# Minibinder design review: gluconokinase from Parasitengona

Target sequence: MVKVFIVFGPAGCGKTSVATSLAQAFNAPFIEGDTLHSKENIEKMRNGIPLTDNDRWQWLRSIRDNFVKLAQNLNADKLVFVTCSALKLSYRTVLREVGEKNITVAFICLRASRNNLSQRLTNRKGHYMSASMLDSQLEIFEEPKEDEPNVWFVDANQKLEDIISQLKNRINSSIL

Starting binder sequence: QDLSKEEEKEAQKFMNYLIYLEAFGSDDFALKQYEEYKEKYKNSKKQLKKIEAVYDYLQTNGDEEASFKYLNELLKQ

All structures and binding outcomes here are computer predictions, based on how a model scored the interface, and none was measured.

## Variant 1: D28E

Binder D28, in helix 2, hydrogen-bonded to and packed against target T16 and formed a salt bridge with target R124. It was replaced with glutamate, which is one methylene longer.

The calculation disfavored the change, and the starting design remained the incumbent. The variant could not be placed reliably on the target. Since the charge was preserved, the extra reach may have fitted poorly in this version of the interface.

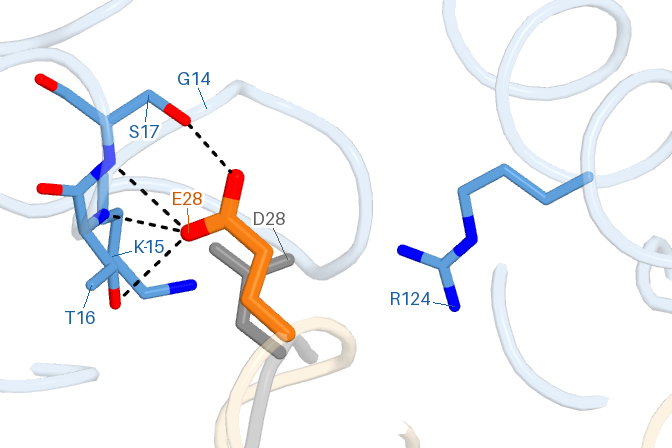
D28E beside target T16 and R124, with the old side chain gray, the new one orange and target residues blue. These views use one predicted model apiece and draw its polar contacts as dashes; a bond that most other predictions lack is treated as absent in the text.

## Variant 2: K13Y, N16Y, L58E

In binder helix 1, K13 lay against target R46, while N16 hydrogen-bonded to the R46 backbone and touched R46 and G48. Binder L58, in helix 3, made a backbone hydrogen bond to target S132.

Computed binding went down sharply. No dependable pose emerged. Two bulky rings may have crowded target R46, but their effect could not be separated from that of the new charge at binder position 58.

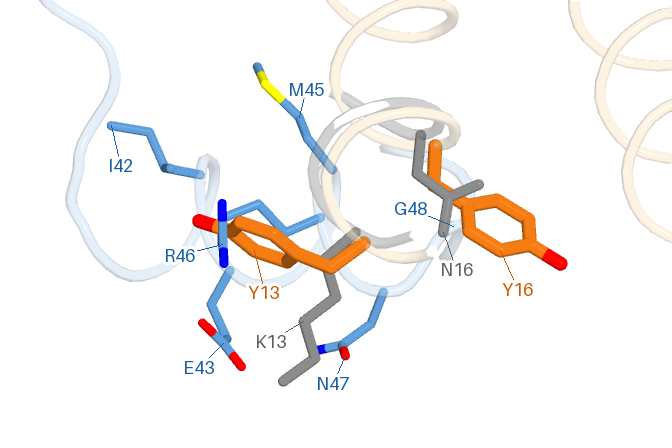
N16Y and K13Y near target E43, R46 and G48, with the variant overlaid on the earlier pose.

## Variant 3: Q12E, S26A, L58V

Binder Q12, in helix 1, only grazed target R46. The binder's loop residue S26 hydrogen-bonded to and rested against target D34, and its L58 had the backbone bond to target S132.

This variant was inferior by the score, and its position on the target was uncertain. Alanine lacks the hydroxyl that suits an aspartate partner, a plausible cost, although it was not tested alone.

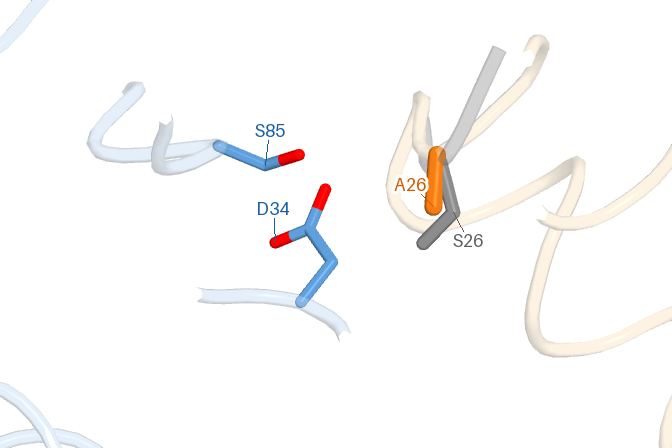
S26A with target D34 and S85.

## Variant 4: N16T, D27N, V54P

Binder N16 held the backbone of target R46. Binder D27, in helix 2, touched target A11, hydrogen-bonded to the G12 backbone and paired with the charge of K15. Binder V54, in helix 3, had no lasting target contact.

The predicted effect was strongly negative, and the model settled on no trustworthy arrangement. Each replacement had a possible drawback: threonine shortened a polar side chain, asparagine removed a charge facing a lysine, and proline could have broken the helix.

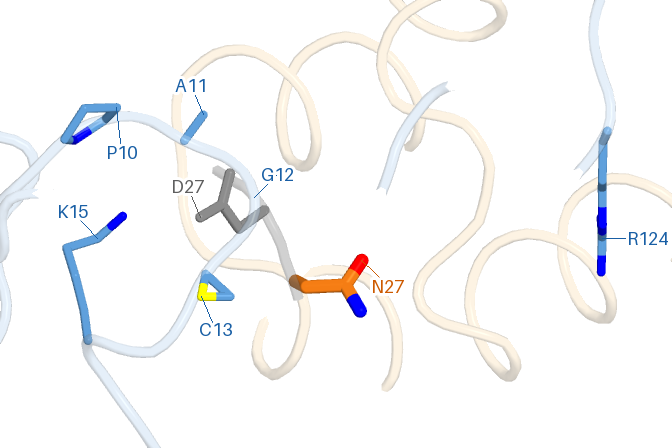
D27N among target A11, G12, K15 and R124.

## Variant 5: L31N

Binder L31, in helix 2, packed against target H127. Asparagine put a polar amide in place of its hydrocarbon side chain.

Computed binding fell. With no reliable pose to inspect, the likeliest explanation was a loss of nonpolar packing against the histidine ring or within the binder itself.

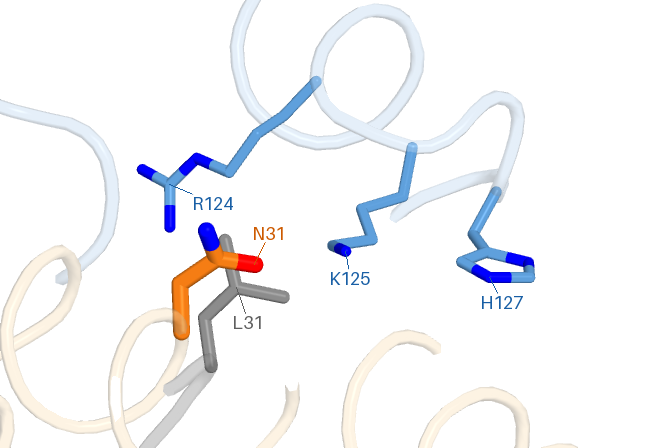
L31N near target R124, K125 and H127.

## Variant 6: K13M, E22K, L58Y

Binder K13 rested on target R46. Binder E22, in helix 1, hydrogen-bonded to target H127 and touched M133, while binder L58 bonded through its backbone to target S132.

The calculation heavily disfavored the set. The complex was too uncertain to assign contacts. Reversing the charge at binder position 22 may have spoiled the histidine interaction, though either companion replacement could also have contributed.

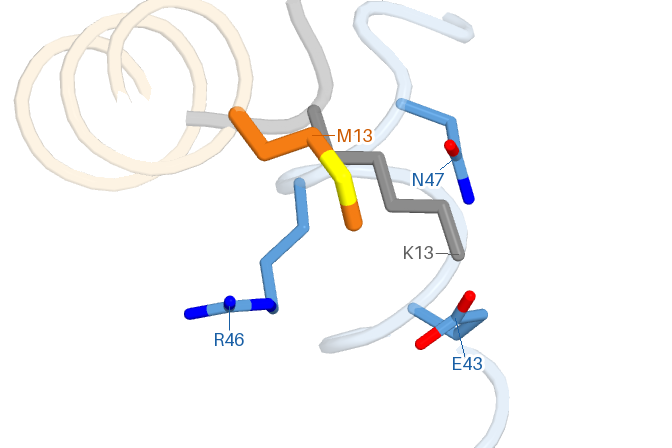
K13M alongside target E43, R46 and N47.

## Variant 7: D28M, Q59I, F68N

Binder D28 engaged target T16 and R124. Binder Q59, in helix 3, packed on target Y128 and S132 and made a backbone hydrogen bond to the latter. Binder F68, in helix 4, lay over target G48.

By the score, the variant was far inferior, and it lacked a credible pose. It gave up both an acid at a polar site and a ring covering a glycine, and either loss might have mattered.

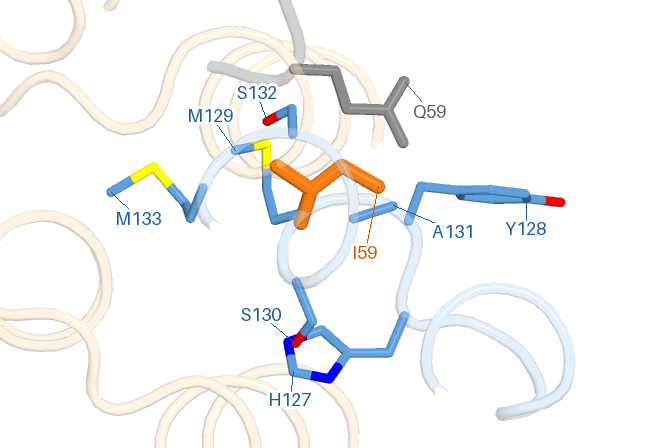
Q59I near target Y128 and S132, with the variant superimposed on the earlier pose.

## Variant 8: D28E, E64M, F68W

Binder D28 contacted target T16 and R124. In binder helix 4, E64 formed a salt bridge with target R56, and F68 covered target G48.

The calculation favored this combination, which became the incumbent. E28 packed on target G14 and T16 and hydrogen-bonded to the T16 backbone. M64 merely brushed target M133, while W68 spread across target G48, I49 and P50. Elsewhere, binder Y20 lost its hydrogen bond to the target L51 backbone, and binder Y34 left target H127.

D28E alone had been disfavored, so its value apparently depended on its companions, or they outweighed its cost. Which helix 4 replacement mattered more was unresolved.

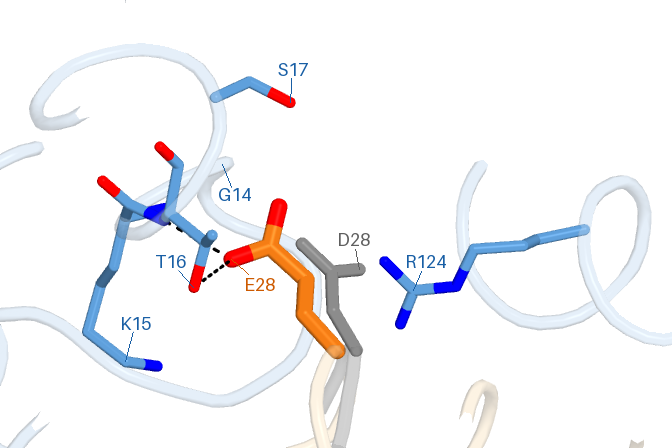
D28E with target G14, K15, T16, S17 and R124.

## Variant 9: T60G

Binder T60, in helix 3, made only glancing contact with target S132. Glycine removed its side chain.

Computed binding went up, and T60G was carried forward. G60 had no persistent target contact, and binder Q59 lost its packing on target M129, but binder E28 gained hydrogen bonds to the backbone and side chain of target S17. The benefit was probably indirect: less bulk or a freer backbone may have let the acid settle more fully into its site.

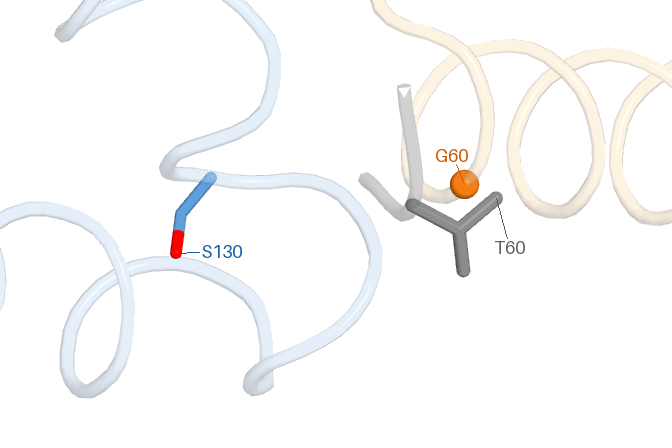
T60G near target S130.

## Variant 10: S26G, D56P, G62S

In the incumbent, binder S26 made a backbone hydrogen bond to target D34. Binder D56, in helix 3, skimmed target Y128, and the binder's loop residue G62 lightly touched target S132, M133 and S136.

The predicted effect was large and negative, with no well-defined pose. Adding a helical proline while removing one glycine and introducing another may have disturbed the binder's shape.

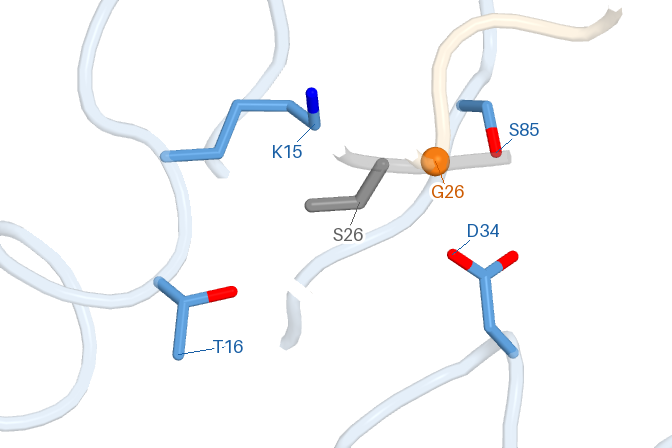
S26G near target K15, T16, D34 and S85.

## Variant 11: E22M, E28V, Q59F

Binder E22 now only grazed target M129 and M133, and binder Q59 packed on target Y128. Binder E28 lay against target G14 and T16, hydrogen-bonding to the K15, T16 and S17 backbone and to the S17 side chain.

The variant proved much inferior by the score. The binder adopted a different pose, with V28 just packing on target T16 and neither M22 nor F59 holding a steady contact. Valine's side chain cannot accept hydrogen bonds, so losing that network was the most likely cause, though it was not isolated.

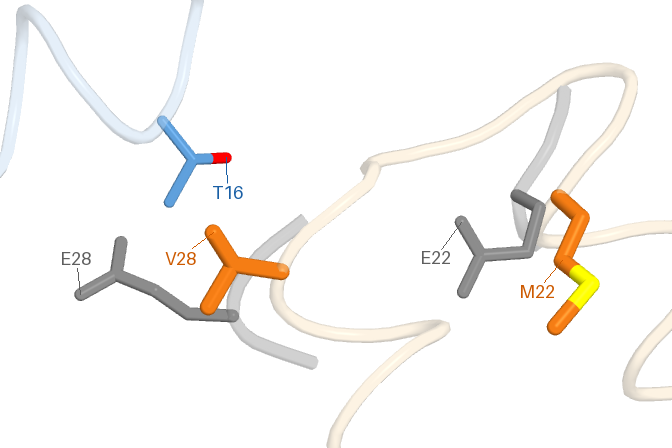
E28V and E22M with target T16, the old binder overlaid on the new pose.

## Variant 12: E10Y, N16Y, F24E

All three positions lay in binder helix 1. E10 formed a salt bridge with target R46, N16 bonded to the R46 backbone and packed on R46 and G48, and F24 by now barely reached target S85.

Computed binding dropped steeply. Y10 made no stable contact, and Y16 packed along target R46, N47 and G48 without the hydrogen bond. E24 gained a salt bridge to target R56 and a backbone bond to S85. Binder G25 gained a backbone bond to target K15, while binder S26 lost its own to target D34. The polar contacts surrendered at target R46 may have outweighed the gains.

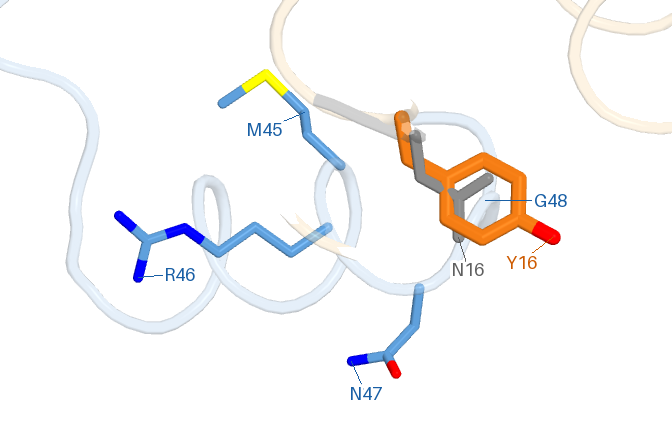
N16Y beside target M45, R46, N47 and G48.

## Variant 13: Y20I, F24E, W68F

Binder Y20, in helix 1, packed on target M45 and L51. Binder F24 was marginally in touch with target S85, and binder W68 covered target G48, I49 and P50.

The predicted effect was positive, making this the new incumbent. I20 packed on target M45 and P50, E24 paired with target R56, and the restored F68 touched only target G48. Binder G25 again gained its backbone bond to target K15 as S26 lost the one to target D34. Binder K13 came close to the like charge of target R46.

Isoleucine plausibly suited the nonpolar patch, and glutamate gave R56 the partner it had lost with E64M. No replacement could be credited alone, but the result suggested that the two tyrosines, more than F24E, had burdened variant 12.

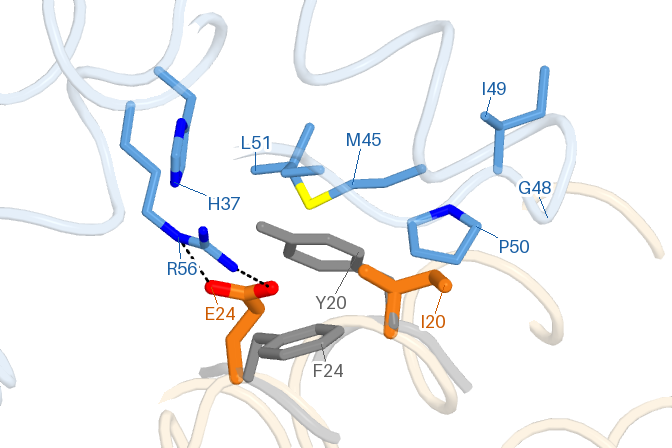
Y20I and F24E with target M45, P50, L51 and R56.

## Variant 14: I20L

Binder I20 sat against target M45 and P50. Leucine has the same size but branches one carbon farther from the backbone.

The calculation strongly disfavored it. The pose shifted and L20 moved onto target G48. Binder L21 picked up target M45 and binder S26 packed on target D34, but binder M64 and F68 lost their contacts with target P50 and G48, respectively. Shape, beyond hydrophobicity, seemed to determine how helices 1 and 4 sat on this patch.

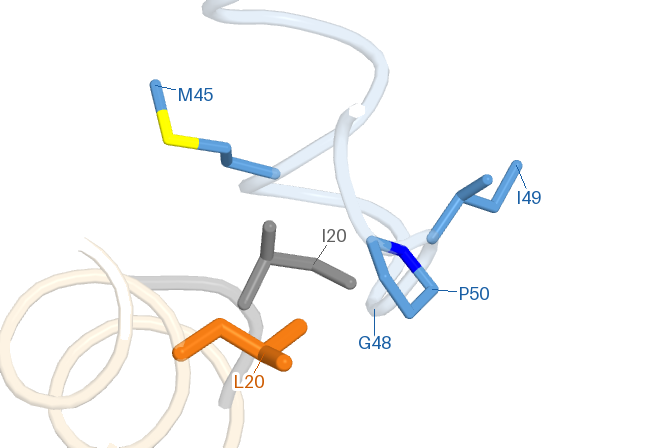
I20L among target M45, G48, I49 and P50.

## Variant 15: E8Q

Binder E8, in helix 1, had no steady contact with the target. Glutamine kept its approximate shape and removed its charge.

Computed binding went down substantially. Q8 made no steady contact either, so the interface contacts did not explain the result.

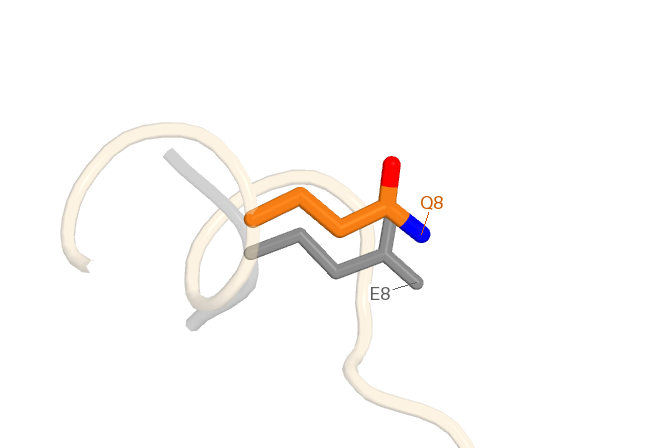
E8Q with the old binder overlaid on the new pose and no target residue near enough to draw.

## Variant 16: E10K, K13Y, L58V

Binder E10 formed a salt bridge with target R46. Binder K13 packed on that arginine despite their like charges and paired with target E43. Binder L58 just touched target M133.

The variant was inferior by the score, and the incumbent stood. K10 had no lasting contact, and Y13 kept only the packing on target R46. V58 packed on target M133, and binder Q59 gained contact with target K125. This added packing probably did not make up for the lost salt bridges.

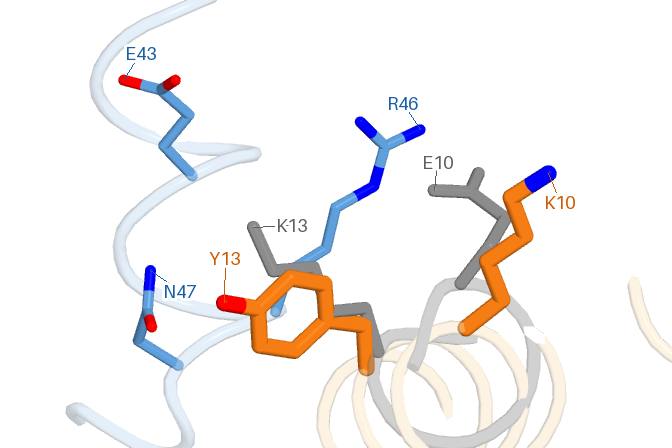
K13Y and E10K near target E43, R46 and N47.

## The best design

Variant 13 was the best overall, with a confidently modelled interface and a score far superior to that of the start. It carried Y20I, F24E, D28E, T60G and E64M, with position 68 returned to phenylalanine.

Final binder sequence: QDLSKEEEKEAQKFMNYLIILEAEGSDEFALKQYEEYKEKYKNSKKQLKKIEAVYDYLQGNGDMEASFKYLNELLKQ

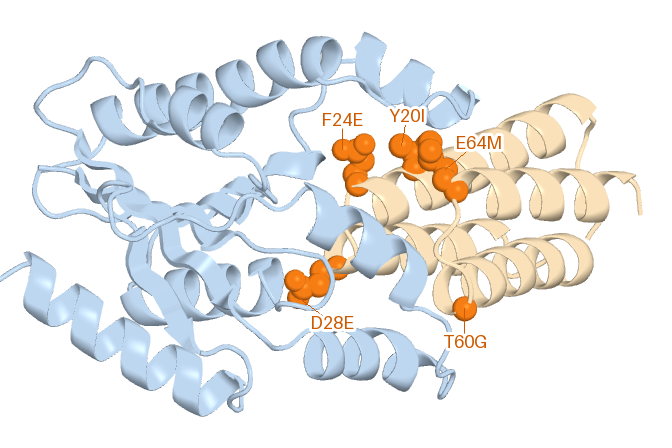
The whole final complex, with the target pale blue, the binder pale orange and side chains differing from the start as orange spheres.

## What this target wants

The predictions favored acidic binder side chains at the target's A11 to S17 segment. Binder D27 bonded to the target G12 backbone and paired with R124, while binder E28 accepted hydrogen bonds from target K15, T16 and S17. Glutamate at 28 was favored only alongside other replacements, and no variant that neutralized either acid was favored. Nearby, binder G25 bonded through its backbone to target K15, binder S26 hydrogen-bonded to target D34, and binder F29 covered target E32, D34 and T35.

Along helix 1, the preferred design matched charges, with binder E10, K13 and E24 facing target R46, E43 and R56, respectively. It also kept binder N16 as an amide partner for the target R46 backbone.

The target's M45, G48 and P50 patch was best served by closely fitted nonpolar groups: binder Y17 and I20 on M45, I20 and M64 on P50, and F68 on G48. At binder position 60, the calculation preferred glycine to threonine.

Among single replacements, the predictions argued against I20L, L31N and the unexplained E8Q. Less directly, because these were tested only in combinations, they argued against helical prolines and against trading the polar contacts around target R46 for aromatic bulk.